Nanobody substitutions against a Streptomyces winged helix-turn-helix regulator

The nanobody covers a surface with two distinct parts on its target, a winged helix-turn-helix transcriptional regulator from Streptomyces. One is a helical face rich in arginine and glutamate. Beside it, two strands and their connecting loop present a tryptophan and stretches of accessible backbone.

Target sequence: MPERCPDPHTPRAPYMRVLDALTADIRAGKFAQGERIPSEAELCERHKVARETARRAVRVLRERGLVVTEWGKGTFVAGPAERGEDEHQDE

Starting nanobody (VHH): EVQLVESGGGLVQPGGSLRLSCAASGRTSDIDEMAWYRQAPGKGRELVAGITYDGLTSYADSVKGRFTISRDNAKNTLYLQMNSLRPEDTAVYYCVALIFKPGGRSPTDQVISSYWGQGTLVTVSS

Modelled complex:
Amino acid sequence: MPERCPDPHTPRAPYMRVLDALTADIRAGKFAQGERIPSEAELCERHKVARETARRAVRVLRERGLVVTEWGKGTFVAGPAERGEDEHQDE
Amino acid sequence: EVQLVESGGGLVQPGGSLRLSCAASGRTSDIDEMAWYRQAPGKGRELVAGITYDGLTSYADSVKGRFTISRDNAKNTLYLQMNSLRPEDTAVYYCVALIFKPGGRSPTDQVISSYWGQGTLVTVSS
Repeated sequence: MPERCPDPHTPRAPYMRVLDALTADIRAGKFAQGERIPSEAELCERHKVARETARRAVRVLRERGLVVTEWGKGTFVAGPAERGEDEHQDE
Repeated sequence: EVQLVESGGGLVQPGGSLRLSCAASGRTSDIDEMAWYRQAPGKGRELVAGITYDGLTSYADSVKGRFTISRDNAKNTLYLQMNSLRPEDTAVYYCVALIFKPGGRSPTDQVISSYWGQGTLVTVSS
């Protein structure tokens, strides 16, 4: 269990804090499928992190299939098809 | 605080190809998305193609299958490969960099700041 109650003397990487918060929000349904998540700039403001840090967190979410990005519109919670969960092919 | 310089425009025959380049300088790490826009004489600017930092693309229907947008983040350079050119592709092509800023009303609000190059003319004519 890598995320027991955090030891105050063992800091986590800043991008992991952003990543974990967004993942929890998506799992809890605070952002519905197809809804825009906060922009990278808003994440910087909320979490007091650099732009590259927020960008890294969002990139990991995208790599995990939890969000999709559309040019000029932002980043949105992925649907089942975009995550590939409903397109599994048996044999 | 981002500067963009386009190159590669010129005169080309219908059916020909051109490759546009756009060198970005300044605070390039702040750039969220990049795009090519074009403006034909007497018409408004229209989106041709857009690309995210991580390489996800979007194309206008009129150029799908003929144009390819790409970026090299290490060189801070945006490209547009234009194949099967048509006279209606004649326009000034602009490189655009987009920076998303918070809008301030909700966590999902955003304001988009844009930086534009000076444009490069593409003429498709026999």

Residues are numbered sequentially along each chain, without an antibody numbering scheme. Every structure and binding effect described here is computed, and none is measured.

At the start, target Trp71 lies against binder residues Glu33, Ala35, Leu47, Thr52 and Leu98. On the helices, binder Asp32 forms salt bridges with target Arg51 and Arg55, and binder Asp54 with target Arg59 and Arg62. Each candidate carries substitutions in the nanobody and is built from, and compared with, the incumbent, meaning the best design so far.

1. P102V replaces a CDR3 proline that rests against target Ala41 and Glu42. In predicted binding, the P102V variant is essentially unchanged. Valine touches the same residues, so in this setting one small nonpolar side chain seems to serve as well as the other. The starting design remains the incumbent.

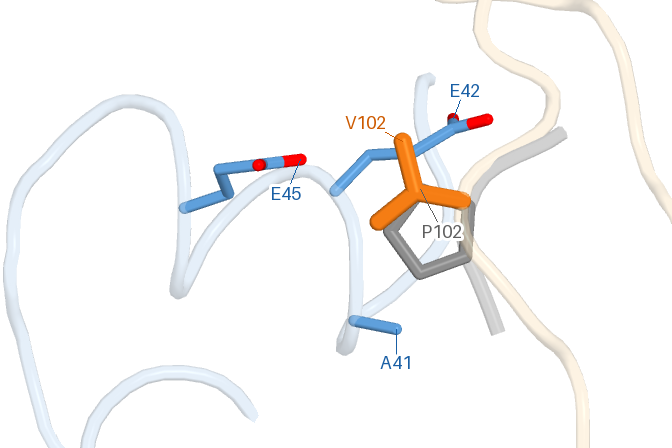
P102V beside target Ala41, Glu42 and Glu45, with the old side chain in gray, the new one in orange and target residues in blue. Here and below, any dashes link polar atoms that lie close in one sampled model; the discussion ignores those that don't recur across predictions.

2. I51F/F100D changes a CDR2 isoleucine that only grazes target Trp71 and a CDR3 phenylalanine whose backbone hydrogen-bonds to target Arg51. Computed affinity for the target after I51F/F100D is reduced. No reliable bound arrangement emerges. Extra bulk at 51 or a charge in place of the ring at 100 could be responsible, and this pair cannot separate the two.

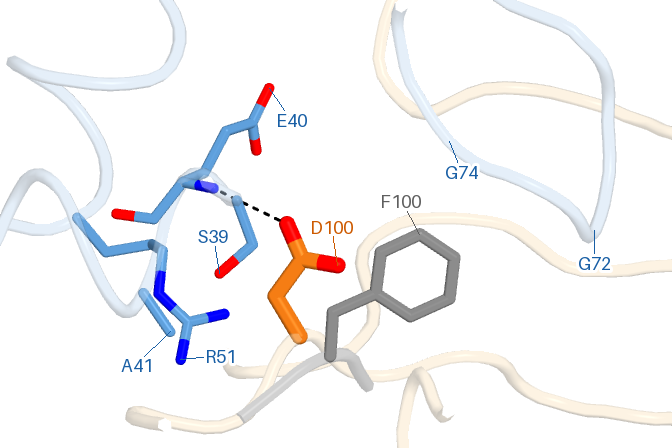
F100D with target Glu40, Arg51, Gly72 and Gly74.

3. A35L enlarges a CDR1 alanine whose methyl group lies against target Trp71. By the calculation, A35L appears to compromise binding. The nanobody can no longer be placed with confidence, plausibly because leucine needs room that the tryptophan ring occupies.

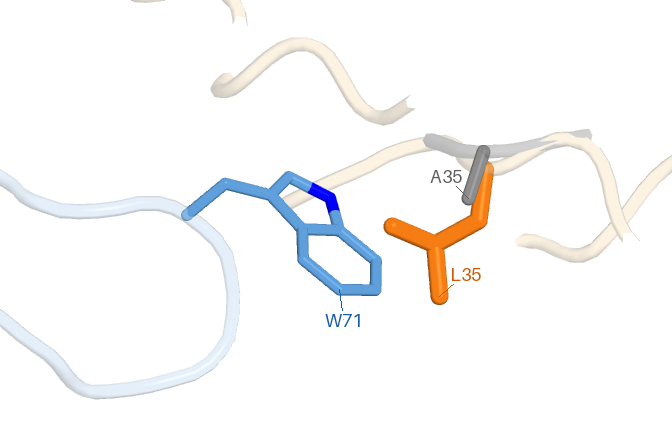
A35L laid onto the incumbent's pose, next to target Trp71.

4. D32Y alters the CDR1 aspartate that pairs with target Arg51 and Arg55 while sitting near the like-charged target Glu40. Our model suggests that D32Y hinders recognition of the target. The complex is too uncertain to show new contacts. A neutral tyrosine cannot form salt bridges, and that loss probably outweighs any relief from repulsion.

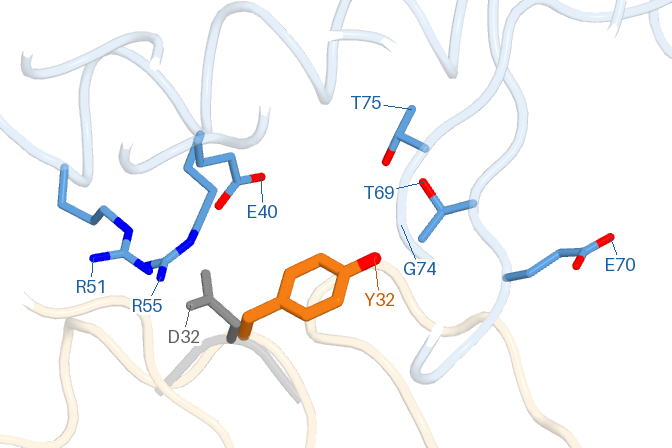
D32Y laid onto the incumbent's pose, among target Glu40, Arg51 and Arg55.

5. F100N puts a small amide in place of the CDR3 phenylalanine whose main chain bonds to target Arg51. The predicted effect of F100N on binding, judged against the incumbent, is a reduction. No dependable pose results. Asparagine could make the same backbone bond, so the ring itself probably contributes, perhaps by supporting the loop or covering nearby target surface.

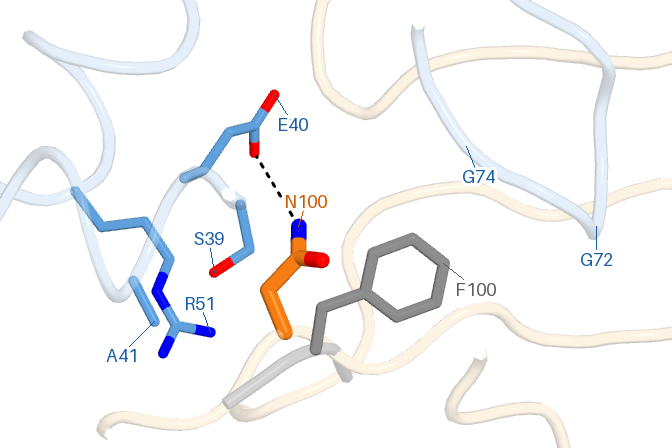
F100N with target Glu40, Arg51, Gly72 and Gly74.

6. M34V/S106Y changes a CDR1 methionine, whose backbone hydrogen-bonds to target Trp71, and a CDR3 serine with no lasting target contact. In modelled binding, the M34V/S106Y variant is impaired. Its placement is unresolved. A branched valine might distort the backbone near the tryptophan, or tyrosine might disturb CDR3, but neither is tested alone.

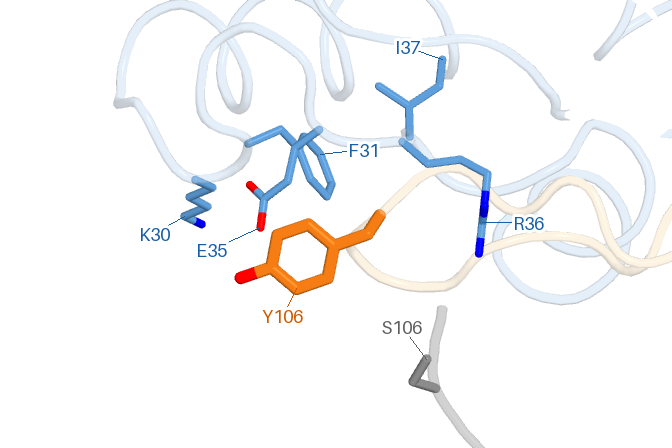
S106Y laid onto the incumbent's pose, near target Glu35, Arg36 and Ile37.

7. E33D shortens a CDR1 glutamate that lies against target Trp71 and hydrogen-bonds both to it and to the backbone of target Gly72. Predicted affinity after E33D is greatly improved, and this candidate becomes the incumbent. Aspartate gives up the hydrogen bond to the tryptophan but keeps the packing and the bond to the glycine. Elsewhere, binder Phe100 now settles against target Gly72 and Gly74, and binder Pro107 against target Arg46. Removing one methylene while keeping the charge may let the target loop sit closer.

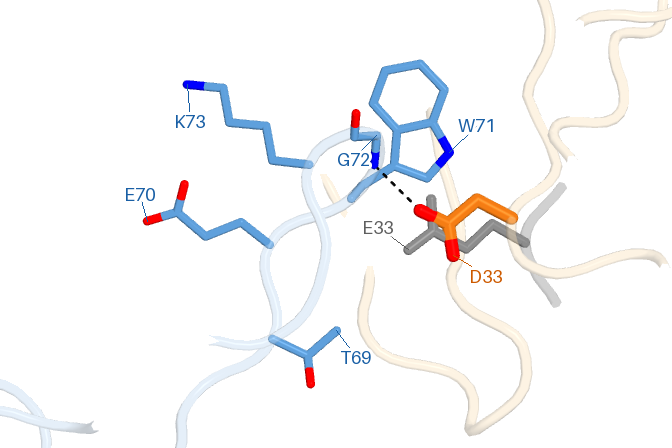
E33D beside target Trp71, Gly72 and Lys73.

8. A35V adds two methyl groups to the binder alanine that touches target Trp71. By the calculation, A35V appears to compromise binding severely. No convincing complex forms in the model. Since both valine and leucine fare poorly here, the space beside the ring probably admits little more than alanine.

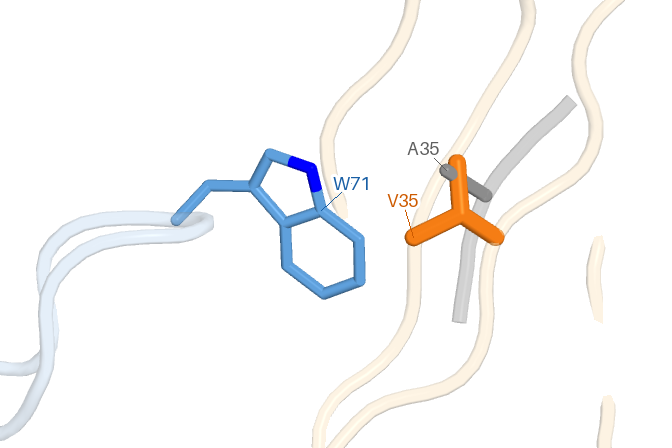
A35V next to target Trp71.

9. S29D/D33Y changes two CDR1 residues. Ser29 bonds through its backbone to target Arg55, while Asp33 contacts target Trp71 and the backbone of target Gly72. Our model suggests that S29D/D33Y strongly hinders recognition. There is no trustworthy pose to inspect. A large ring at 33, where shortening helped, is a reasonable suspect, although this candidate cannot assign the blame.

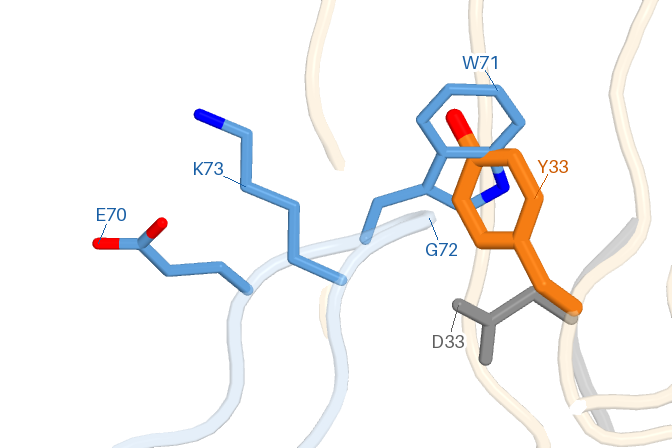
D33Y in the double variant, laid onto the incumbent's pose beside target Trp71 and Gly72.

10. D30L makes a CDR1 aspartate hydrophobic at a position whose backbone hydrogen-bonds to target Arg51. The computed effect of D30L on binding, judged against the incumbent, is about neutral. Leucine merely brushes the arginine, which suggests that the lost bond is dispensable in this setting. The substitution is not carried forward.

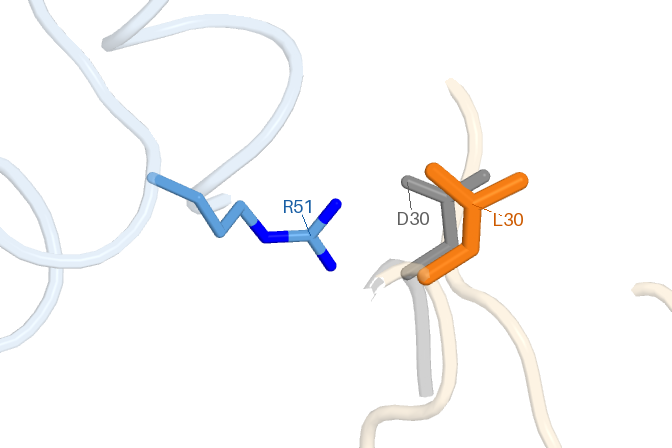
D30L next to target Arg51.

11. Y53R replaces a CDR2 tyrosine that, in the incumbent, hydrogen-bonds to target Glu52 and lies along target Arg55. In predicted binding, the Y53R variant is badly impaired. Its bound geometry is uncertain. Arginine could in principle pair with the glutamate, but it also brings positive charge close to target Arg55 and Arg59. Repulsion and the loss of the ring are both likely costs.

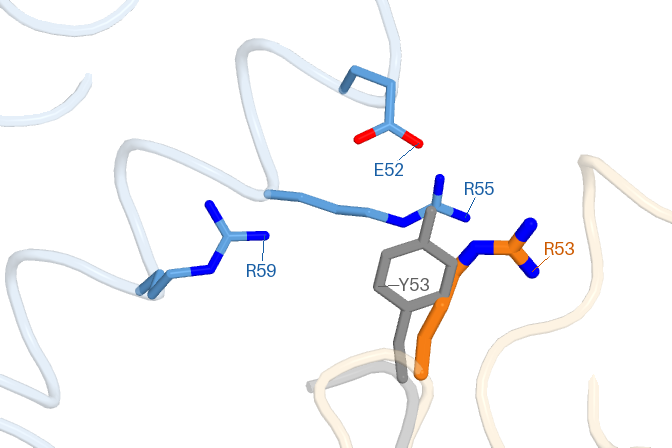
Y53R with target Glu52, Arg55 and Arg59.

12. D33Y, now alone, replaces the binder aspartate that meets target Trp71 and bonds to the Gly72 backbone. Expected affinity after D33Y is sharply reduced. Again the model settles on no clear pose. This substitution is enough to account for the loss in candidate 9, probably because tyrosine is too large for the site and lacks the carboxylate. The effect of S29D remains unknown.

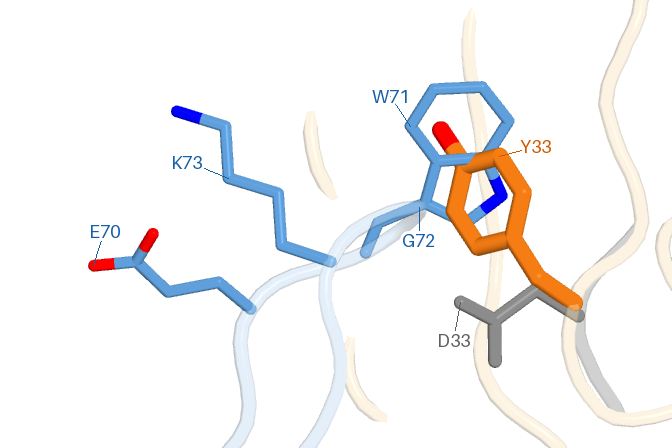
D33Y laid onto the incumbent's pose, beside target Glu70, Trp71, Gly72 and Lys73.

13. T52W puts the largest side chain in place of a CDR2 threonine that flanks target Trp71. By the calculation, T52W appears to compromise binding heavily. No well-defined complex is found. Aromatic rings can stack when they have room, but the target's ring is already surrounded, and a second tryptophan probably crowds it out.

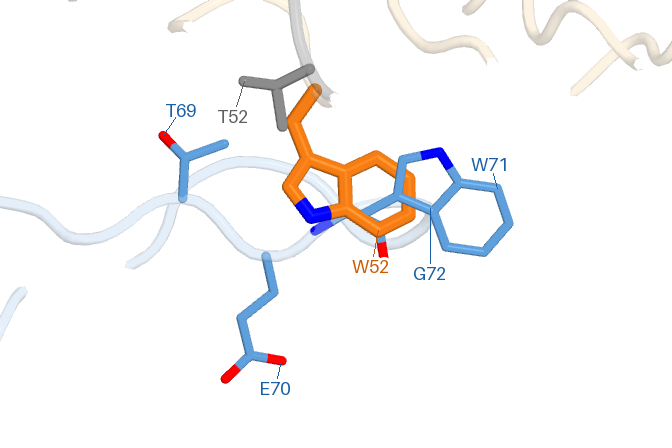
T52W laid onto the incumbent's pose, near target Thr69 and Trp71.

14. I51M exchanges the branched CDR2 isoleucine, in only marginal contact with target Trp71, for flexible methionine. Our model suggests that I51M greatly hinders recognition. The nanobody has no reliable placement, and so slight a contact does not explain so large a loss. This position usually faces into a nanobody's core, so isoleucine may be holding CDR2 in shape.

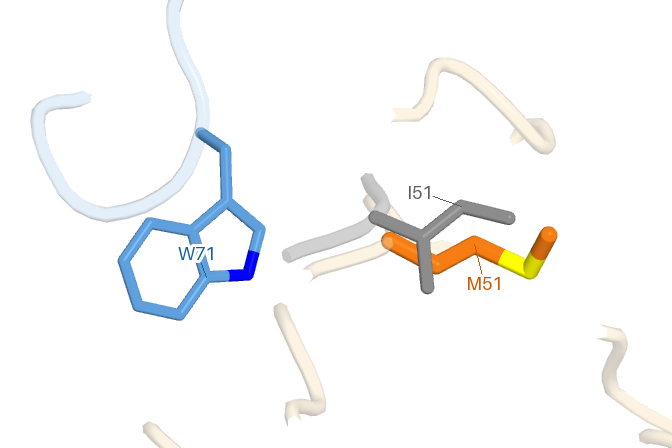
I51M near target Trp71.

15. L56I/K101E changes a CDR2 leucine resting on target Thr69 and reverses the charge of a CDR3 lysine that skims target Ser39. The predicted effect of L56I/K101E on binding, judged against the incumbent, is an improvement, and both substitutions join E33D in the new incumbent. Binder Ile56 keeps the threonine contact and also reaches target Arg62, while binder Glu101 still only skims the serine. Broader packing may help, as may added negative charge near an arginine-rich surface, but neither substitution can be credited separately.

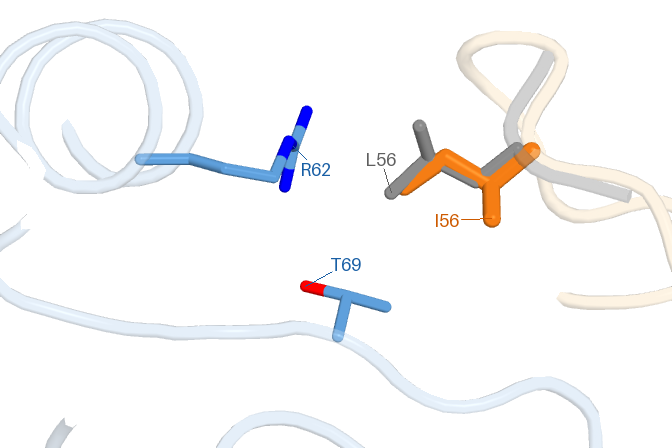
L56I with target Arg62 and Thr69.

16. P102V is applied to this new incumbent, where the CDR3 proline still lies against target Ala41 and Glu42. In modelled binding, the P102V variant is improved, and it becomes the incumbent. Valine keeps those contacts and extends to target Glu45. Binder Asp32 regains the salt bridge to target Arg55 seen at the start, while binder Thr108 leaves target Arg36 and Ile37. The same substitution is neutral in candidate 1, so its value seems to depend on the intervening changes, which may position CDR3 differently.

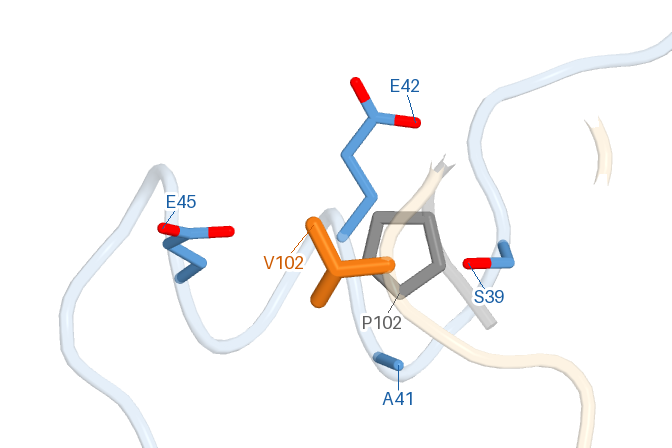
P102V with target Ser39, Ala41, Glu42 and Glu45.

17. I51V/Y53Q trims the binder isoleucine at the edge of target Trp71 and replaces the binder tyrosine that engages target Glu52 and Arg55. Computed affinity after I51V/Y53Q is reduced. Valine still grazes the tryptophan and glutamine still lies along the arginine, but the hydrogen bond to the glutamate is gone. That loss is a plausible cause, although weaker support for CDR2 from the smaller valine may contribute.

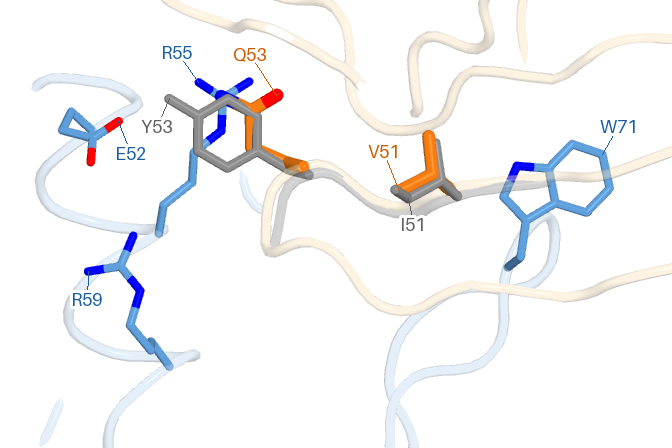
I51V/Y53Q with target Glu52, Arg55, Arg59 and Trp71.

18. I51M is tried with L56I, K101E and P102V now present, and the binder isoleucine again makes only glancing contact with target Trp71. By the calculation, I51M appears to compromise binding, so the incumbent stands. This time a pose is obtained, and methionine touches the ring just as lightly. The contacts do not explain the loss, which again suggests a structural role for isoleucine.

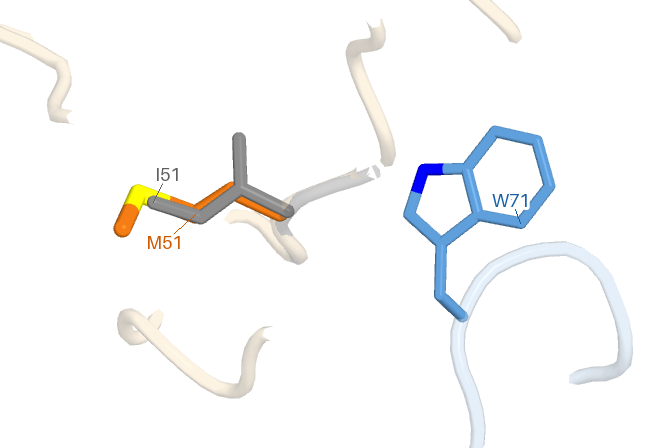
I51M beside target Trp71.

The best design overall is candidate 16, which carries E33D/L56I/K101E/P102V and is predicted to bind far better than the starting nanobody.

Final sequence: EVQLVESGGGLVQPGGSLRLSCAASGRTSDIDDMAWYRQAPGKGRELVAGITYDGITSYADSVKGRFTISRDNAKNTLYLQMNSLRPEDTAVYYCVALIFEVGGRSPTDQVISSYWGQGTLVTVSS

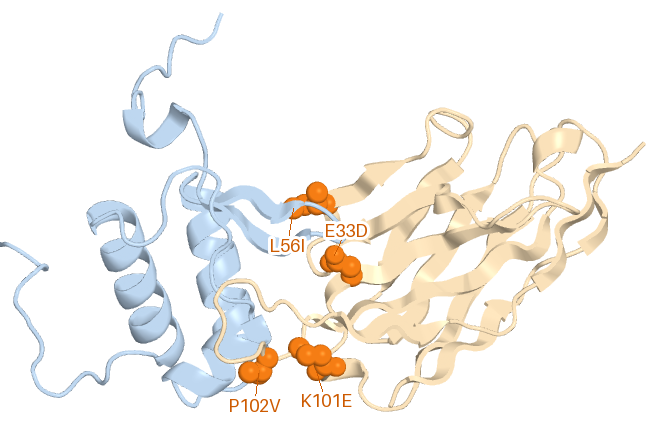
The whole final complex, with the target in pale blue, the binder in pale orange and the side chains of E33D/L56I/K101E/P102V as orange spheres.

The predictions favor a close-fitting cradle for target Trp71, built from binder Asp33, Ala35, Thr52 and Leu98, framework residues Tyr37 and Leu47, and a backbone hydrogen bond from binder Met34. Positions 33, 35 and 52 do best with compact side chains. Aspartate at 33, which also bonds to the backbone of target Gly72, gives the largest predicted gain. Binder position 100 favors phenylalanine, which covers target Gly72, Lys73 and Gly74, over a small polar residue.

On the helices, the favored design answers arginines with acids: binder Asp32 meets target Arg51 and Arg55, and binder Asp54, which no candidate varies, meets target Arg59 and Arg62. Binder Tyr53 supplies both a flat face for target Arg55 and a hydrogen bond to target Glu52. Branched nonpolar residues suit binder positions 56 and 102, although Ile56 is only tested alongside Glu101, and Val102 helps only once the other substitutions are present.

The predictions argue against adding bulk around the target's tryptophan, exchanging the binder's acid at 32 for an aromatic ring, placing positive charge at 53, or replacing binder Ile51, which seems to matter even though it hardly meets the target.